Interviewer: What chemical problem does this site pose?

Designer: The target, an ABC-2 type transport system ATP-binding protein from Streptomyces, offers a strand edge that needs backbone hydrogen bonds, beside a nonpolar patch bordered by charges. A binder has to suit all three. Structures and outcomes here are computed: a prediction, not an assay, decides each verdict.

Interviewer: The target sequence is: MVIMIEIRELTKRYGDVTAVDGLSFTAAAGRVTGLLGPGGVGKTTTLQVLLGLDAPSAGSAAIGGRTYGDRPPGPREVGSLLDTHAVYCPHVGNTARECLAGMARRHGIPRRRVDEVLELVGLAEVEQRRVGRFSLGMRQQLGIACALLGDPPVLVLDEPLNGLDQPRLAWAGDLFRRLAAEGRTVLLSGQLPAELAAMADELVVLARGEPAAGARMARTAGPDGGPRVSVRTPDVAVLTALLADEGASVVLNPDKSLTVTGLSAQRIGDVAFLNVVPLHELTTERFTL

The starting minibinder, of 63 residues, is: PNMRIIVVANGKRQTIYFSADEDLPDGPVTIVIVSENGDIVLDEESAELLDELIEATIERLRQ

Computed backbone of the complex, before any changes:
Amino acid sequence: MVIMIEIRELTKRYGDVTAVDGLSFTAAAGRVTGLLGPGGVGKTTTLQVLLGLDAPSAGSAAIGGRTYGDRPPGPREVGSLLDTHAVYCPHVGNTARECLAGMARRHGIPRRRVDEVLELVGLAEVEQRRVGRFSLGMRQQLGIACALLGDPPVLVLDEPLNGLDQPRLAWAGDLFRRLAAEGRTVLLSGQLPAELAAMADELVVLARGEPAAGARMARTAGPDGGPRVSVRTPDVAVLTALLADEGASVVLNPDKSLTVTGLSAQRIGDVAFLNVVPLHELTTERFTL
Amino acid sequence: PNMRIIVVANGKRQTIYFSADEDLPDGPVTIVIVSENGDIVLDEESAELLDELIEATIERLRQ
Repeated sequence: MVIMIEIRELTKRYGDVTAVDGLSFTAAAGRVTGLLGPGGVGKTTTLQVLLGLDAPSAGSAAIGGRTYGDRPPGPREVGSLLDTHAVYCPHVGNTARECLAGMARRHGIPRRRVDEVLELVGLAEVEQRRVGRFSLGMRQQLGIACALLGDPPVLVLDEPLNGLDQPRLAWAGDLFRRLAAEGRTVLLSGQLPAELAAMADELVVLARGEPAAGARMARTAGPDGGPRVSVRTPDVAVLTALLADEGASVVLNPDKSLTVTGLSAQRIGDVAFLNVVPLHELTTERFTL
Repeated sequence: PNMRIIVVANGKRQTIYFSADEDLPDGPVTIVIVSENGDIVLDEESAELLDELIEATIERLRQ
């Protein structure tokens, strides 16, 4: 099953405060996508809207083309981690096994799956310890186990790396990459650049900035009304075929550069990235009128 | 190997493409920046975070 996450011009306001402002990105199946940014920039708000826990003010957030408006997805559709407190295990006197078994029973998930997820997240040897005695890192591992319990094709994890020591960070990276390699869509948020760079295949940075004064878009001068893009790549034949399949006109110049019309520089870059084609130059040609 | 970082601020988008020659693991990492709808000037916190991410991405691609 191939399921993509699509965030389209997402805006979320709480009174006069805009928590997310016109955000667009995708998270593809088979990849780990990291959502990185400073605290308070809108990462958690974005994931809450995506999971149907809050409504957008404008735009949309969809999983597999479906928006979850006022009804969160079930654990077999999307595995989620947004709050590591008692959301998944309301009784801190319960053991990790009891919490997972209760969730599994409520959703008709086989008991054998509880054993599997405890092993996957490294809690098998402490499964009989009460959750109230878990460190923050152990609570994160339990939250990840809860997210995996339904064996979902999509994972949406908010700050899953908090509280993990270095061995557990390495373990989490290997786990998420493996889950994505099996075809799942993995979207996770964080504030740790080095850790996310090590495990993600794509990164989206939510940043605070201001428009640059005097910035201008390149003017279009081509006869077909689209921009002309200059591209250099060691893999000319492969990229040419890929871009032609997208409907682009591609011309190989005597200096070995490609002139591409019919696609934006952004789309050309995305096609090359998704197909692992190295780019040495990607520039929209500009013309003075 | 390659990597893509998408930077979003104030509804504007900038994409950073990284590529390295898989035959030269200690070789240069090529960086290409594409901006849509104008340039973005980041505040200090966001800029520092992005700088750390860029450095980490280059290190990953050299391994």

How do they meet?

Designer: The binder's first strand pairs with target L203, V205 and A207. Its helix lays L49 and L53 against the patch around target L36, while its D43 and E45 form salt bridges with target R208.

Interviewer: That design is the incumbent, the best so far, and each trial makes replacements in it. How would you characterise the impact of P28S and I33V on the bound state?

Designer: The predicted bound state is about as stable, so the incumbent stays. Loop position 28 has no lasting target contact before or after. Position 33, on the third strand, goes from none to grazing target L282, which probably buries little surface.

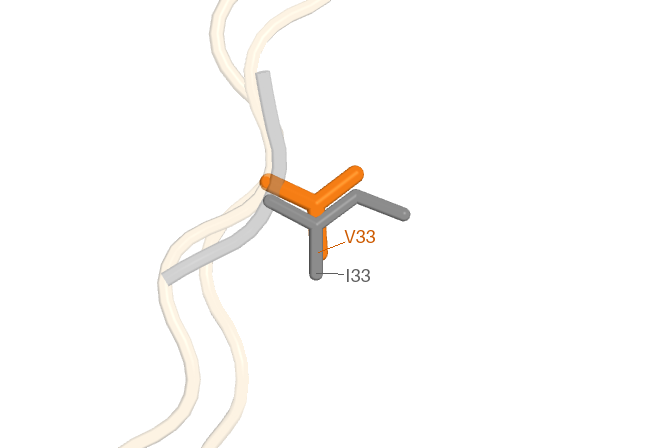
I33V is shown with the old side chain gray and the new one orange; target residues, blue in other close-ups, are too distant to appear. Only one of the repeated predictions is pictured each time, with dashes for its possible hydrogen bonds; the description keeps to bonds found in a majority of the models.

Interviewer: What do V32E and I33V do to binding?

Designer: Nothing notable; predicted binding holds steady, and neither is kept. Position 32 still has no stable partner. The pose shifts and V33 gains packing against target M217 and F287, without evident benefit.

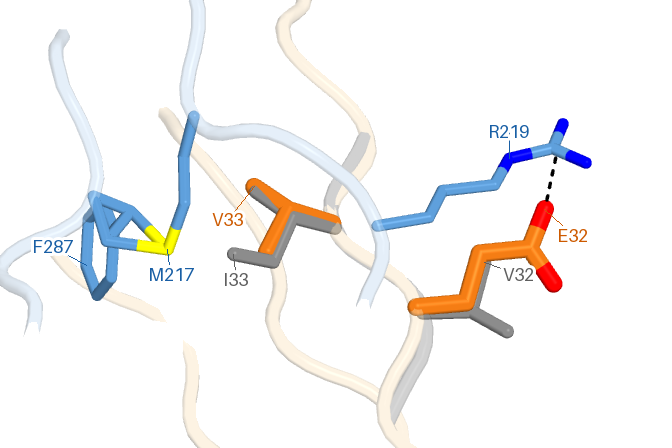
I33V and V32E are shown with target M217, R219 and F287, the old binder laid onto the new pose.

Interviewer: In the model, do N2W and I6Y tighten or loosen the complex?

Designer: They loosen the modelled complex. Neither residue at position 2 engages the target. Y6 keeps isoleucine's backbone bonds and its contact with target V204, but binder R4 loses its backbone bond to target L203. Added aromatic bulk may disturb the strand pairing, though either replacement could be responsible.

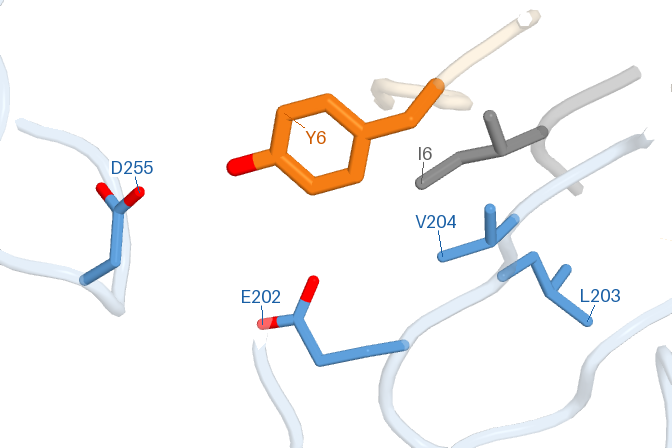
I6Y is shown with target E202, L203, V204 and D255.

Interviewer: How do E45Y and E52N affect the bound state?

Designer: It is predicted to be greatly destabilised. These helix positions still touch target P38 and P193 respectively, but neutral tyrosine cannot keep the salt bridge to target R208. That is a plausible cost, although E52N comes with it, and binder R4 and L49 also lose contacts.

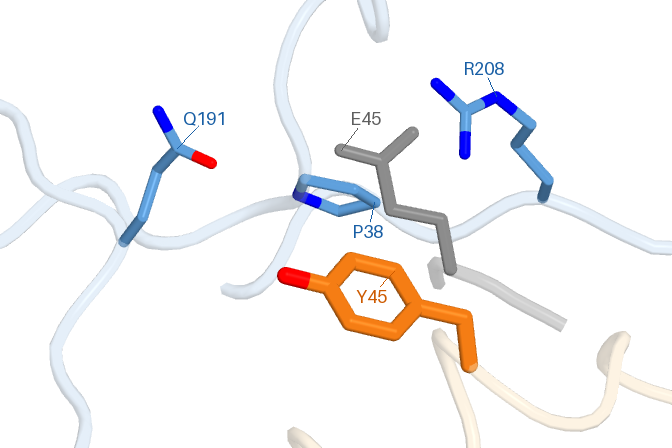
E45Y is shown with target P38, Q191 and R208, the old binder laid onto the new pose.

Interviewer: What do I6L and V32E do to binding?

Designer: They strengthen predicted binding, and both enter the incumbent. L6 keeps the backbone bonds and the contact with target V204, and also reaches target F25. Leucine branches farther from the backbone than isoleucine, which may explain that reach. E32, where valine had no steady contact, only brushes target Q266. The pose also shifts, bringing binder R13 to target S24 and binder I31 to target T284, so the credit is uncertain.

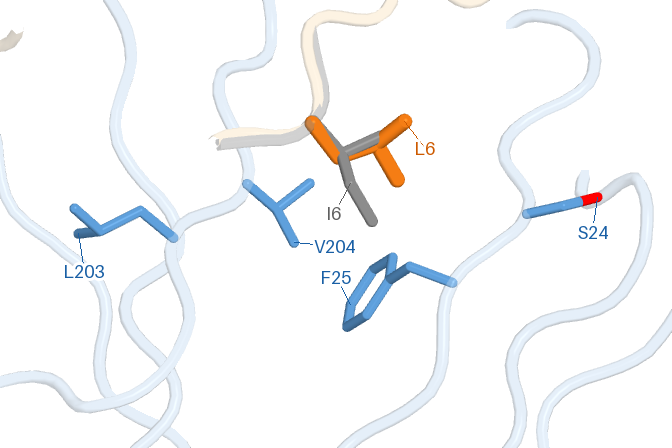
I6L is shown with target S24, F25, L203 and V204, the old binder laid onto the new pose.

Interviewer: Do L6I and P28S tighten or loosen the complex?

Designer: They loosen it in the model. Restoring isoleucine gives up target F25, and serine loses proline's faint contacts with target L279 and L282. The new contacts of binder R13 and I31 go too. This supports leucine at position 6 without isolating it.

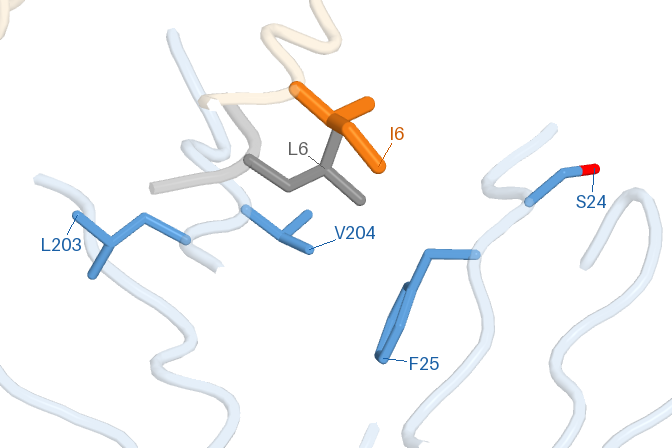
L6I is shown with target S24, F25, L203 and V204.

Interviewer: What is the impact of E44Q and D51A on the bound state?

Designer: The computed bound state is destabilised. On the binder's helix, E44 skims target E210, and D51 skims target R286 and L289. Those contacts vanish, as does binder I31's bond to target T284. Removing an acid near an arginine may cost some attraction, but such light contacts explain little.

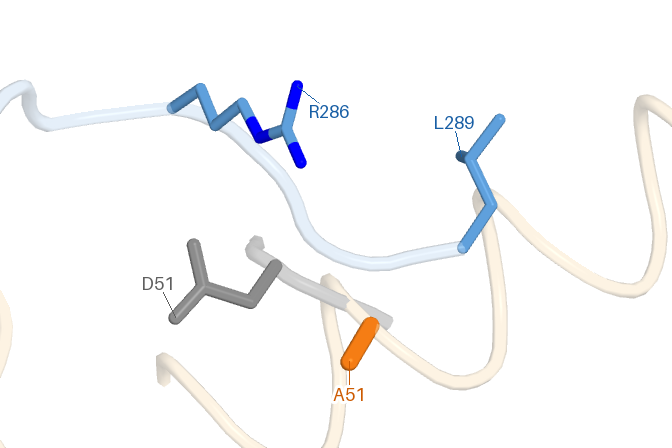
D51A is shown with target R286 and L289.

Interviewer: What do L50D and E52L do to binding?

Designer: They weaken predicted binding sharply. In the incumbent, L50 lightly touches target V205 and E52 rests on target P193. The variant cannot be placed reliably, so its contacts are unknown. Swapping nonpolar and charged positions may spoil the helix's binding face, since aspartate is costly to bury.

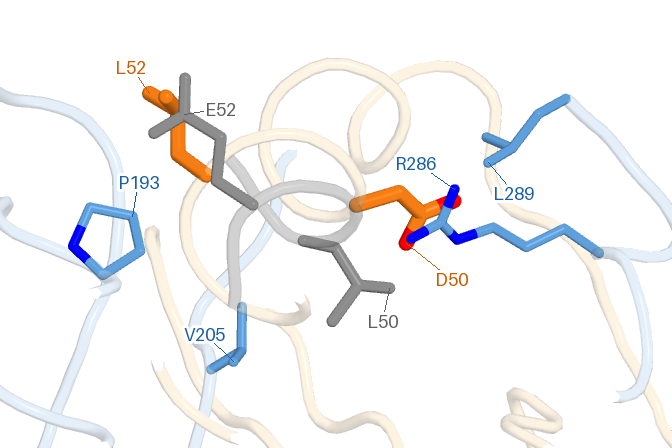
L50D and E52L are shown with target P193, V205, R286 and L289, the variant laid onto the earlier design's pose.

Interviewer: Do D51A and I54L tighten or loosen the complex?

Designer: They loosen the modelled complex greatly. Both positions lose their glancing contact with target R286, and binder R13 and I31 lose contacts too. Both trials containing D51A fare worse, and the larger drop here suggests that I54L is a more harmful companion than E44Q. The contacts do not explain its size.

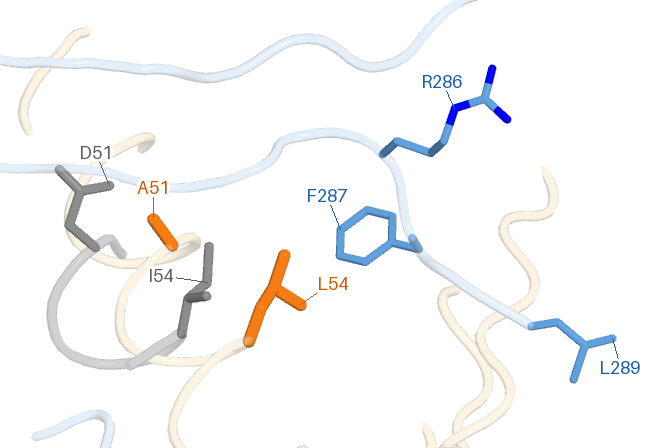
D51A and I54L are shown with target R286, F287 and L289.

Interviewer: How would you characterise the impact of I33V and T57V?

Designer: The predicted bound state is stabilised, and both join the incumbent. I33 lay against target F287, and V33 also meets target L289. V57, like threonine, only grazes target A197 and L203, but a methyl in place of a hydroxyl may suit those nonpolar neighbours. Binder I5 also gains contact with target V205 as the pose shifts. The earlier pairs containing I33V brought no gain, so T57V or the changed background may matter.

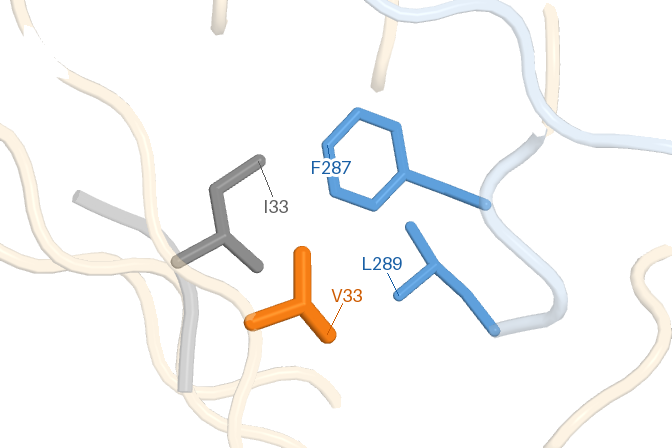
I33V is shown with target F287 and L289.

Interviewer: What do L24D and T30S do to binding?

Designer: Predicted binding holds steady, and the incumbent stays. Binder position 24 lies in a loop and 30 on the third strand. Neither holds a target contact before or after, which probably explains the tolerance.

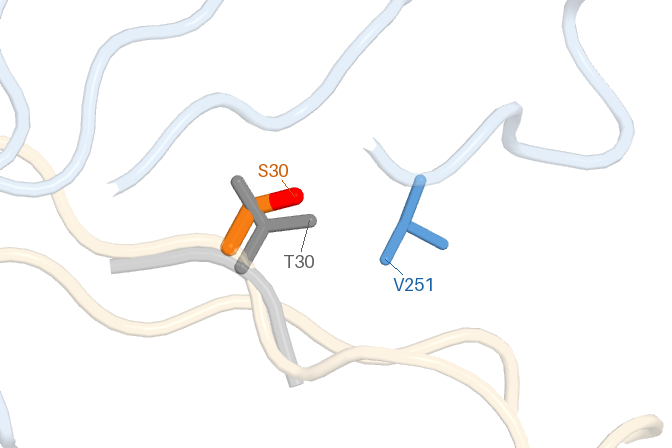
T30S is shown with target V251.

Interviewer: Do V8F and D39L tighten or loosen the complex?

Designer: The model has it loosening. F8 keeps valine's backbone bonds and contact with target L23, adding target S24, V204 and L206. Loop position 39 trades contact with target T288 for a backbone bond to target A212. However, binder G11 and R13 lose hydrogen bonds to target D21 and S24, and binder I5 leaves target V205. The ring may gain its contacts at its neighbours' expense, though D39L could contribute.

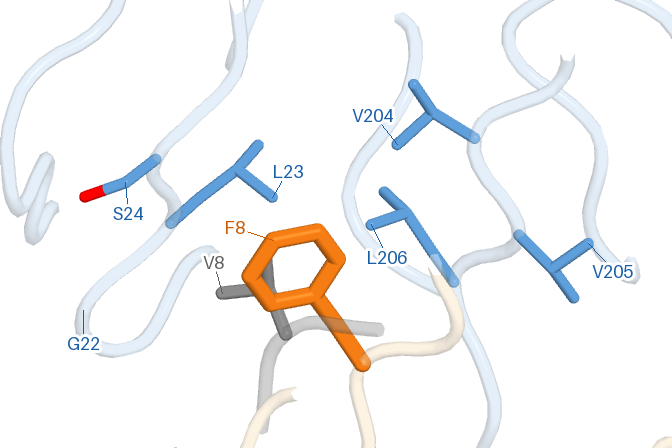
V8F is shown with target G22, L23, S24, V204, V205 and L206.

Interviewer: How do L53Y and A56P affect the bound state?

Designer: It is strongly destabilised in the prediction. Y53 keeps target L36 and P193 and gains V205, but loses leucine's contacts with target A197 and L203. P56 touches target A194 as alanine did, yet proline lacks the amide hydrogen that a helix relies on. A poorly fitting ring, a distorted helix or both could be responsible.

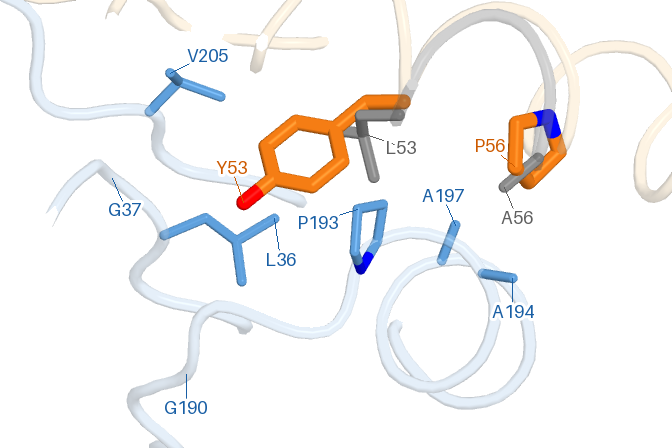
L53Y and A56P are shown with target residues including L36, P193, A194, A197 and V205.

Interviewer: What do L49K and R60I do to binding?

Designer: They weaken predicted binding greatly. K49 keeps target P38 and bonds to the backbone of target Q191, but gives up leucine's packing against target L36 and G37. I60 escapes the like charge of target R177 and touches target A197 and A198, but cannot make arginine's hydrogen bonds to the backbone of target A197 and A200. The losses apparently outweigh the gains.

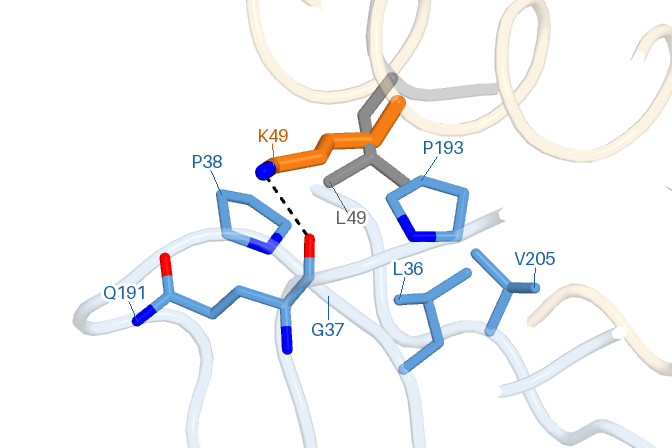
L49K is shown with target L36, G37, P38, Q191, P193 and V205.

Interviewer: Which design is best overall?

Designer: The one carrying I6L, V32E, I33V and T57V, which is predicted to bind far better than the start, with a confidently modelled interface. Its sequence is: PNMRILVVANGKRQTIYFSADEDLPDGPVTIEVVSENGDIVLDEESAELLDELIEAVIERLRQ

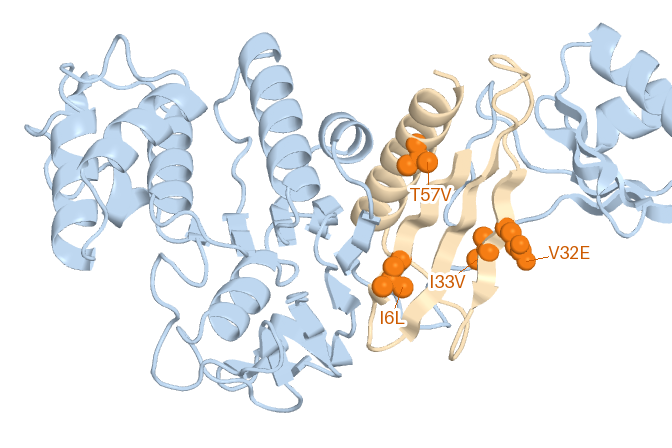
The whole final complex is shown with the target pale blue, the binder pale orange and the side chains that differ from the start as orange spheres.

Interviewer: What does this target want from a binder?

Designer: The predictions favor a strand paired with target L203, V205 and A207, carrying moderate aliphatic side chains: leucine at 6 to reach target F25, and valine at 8. They favor an unbroken helix with leucines at 49 and 53 on the nonpolar patch, and nonpolar residues at 50 and 57. Binder V33 meets target F287 and L289, acids at 43 and 45 pair with target R208, and in the best design D51 pairs with target R219.

Because replacements come in pairs, individual blame is an inference. Still, the predictions argue against aromatics at 6, 8 and 53, charges at 49 and 50, proline within the helix, and removing the acids at 45 and 51.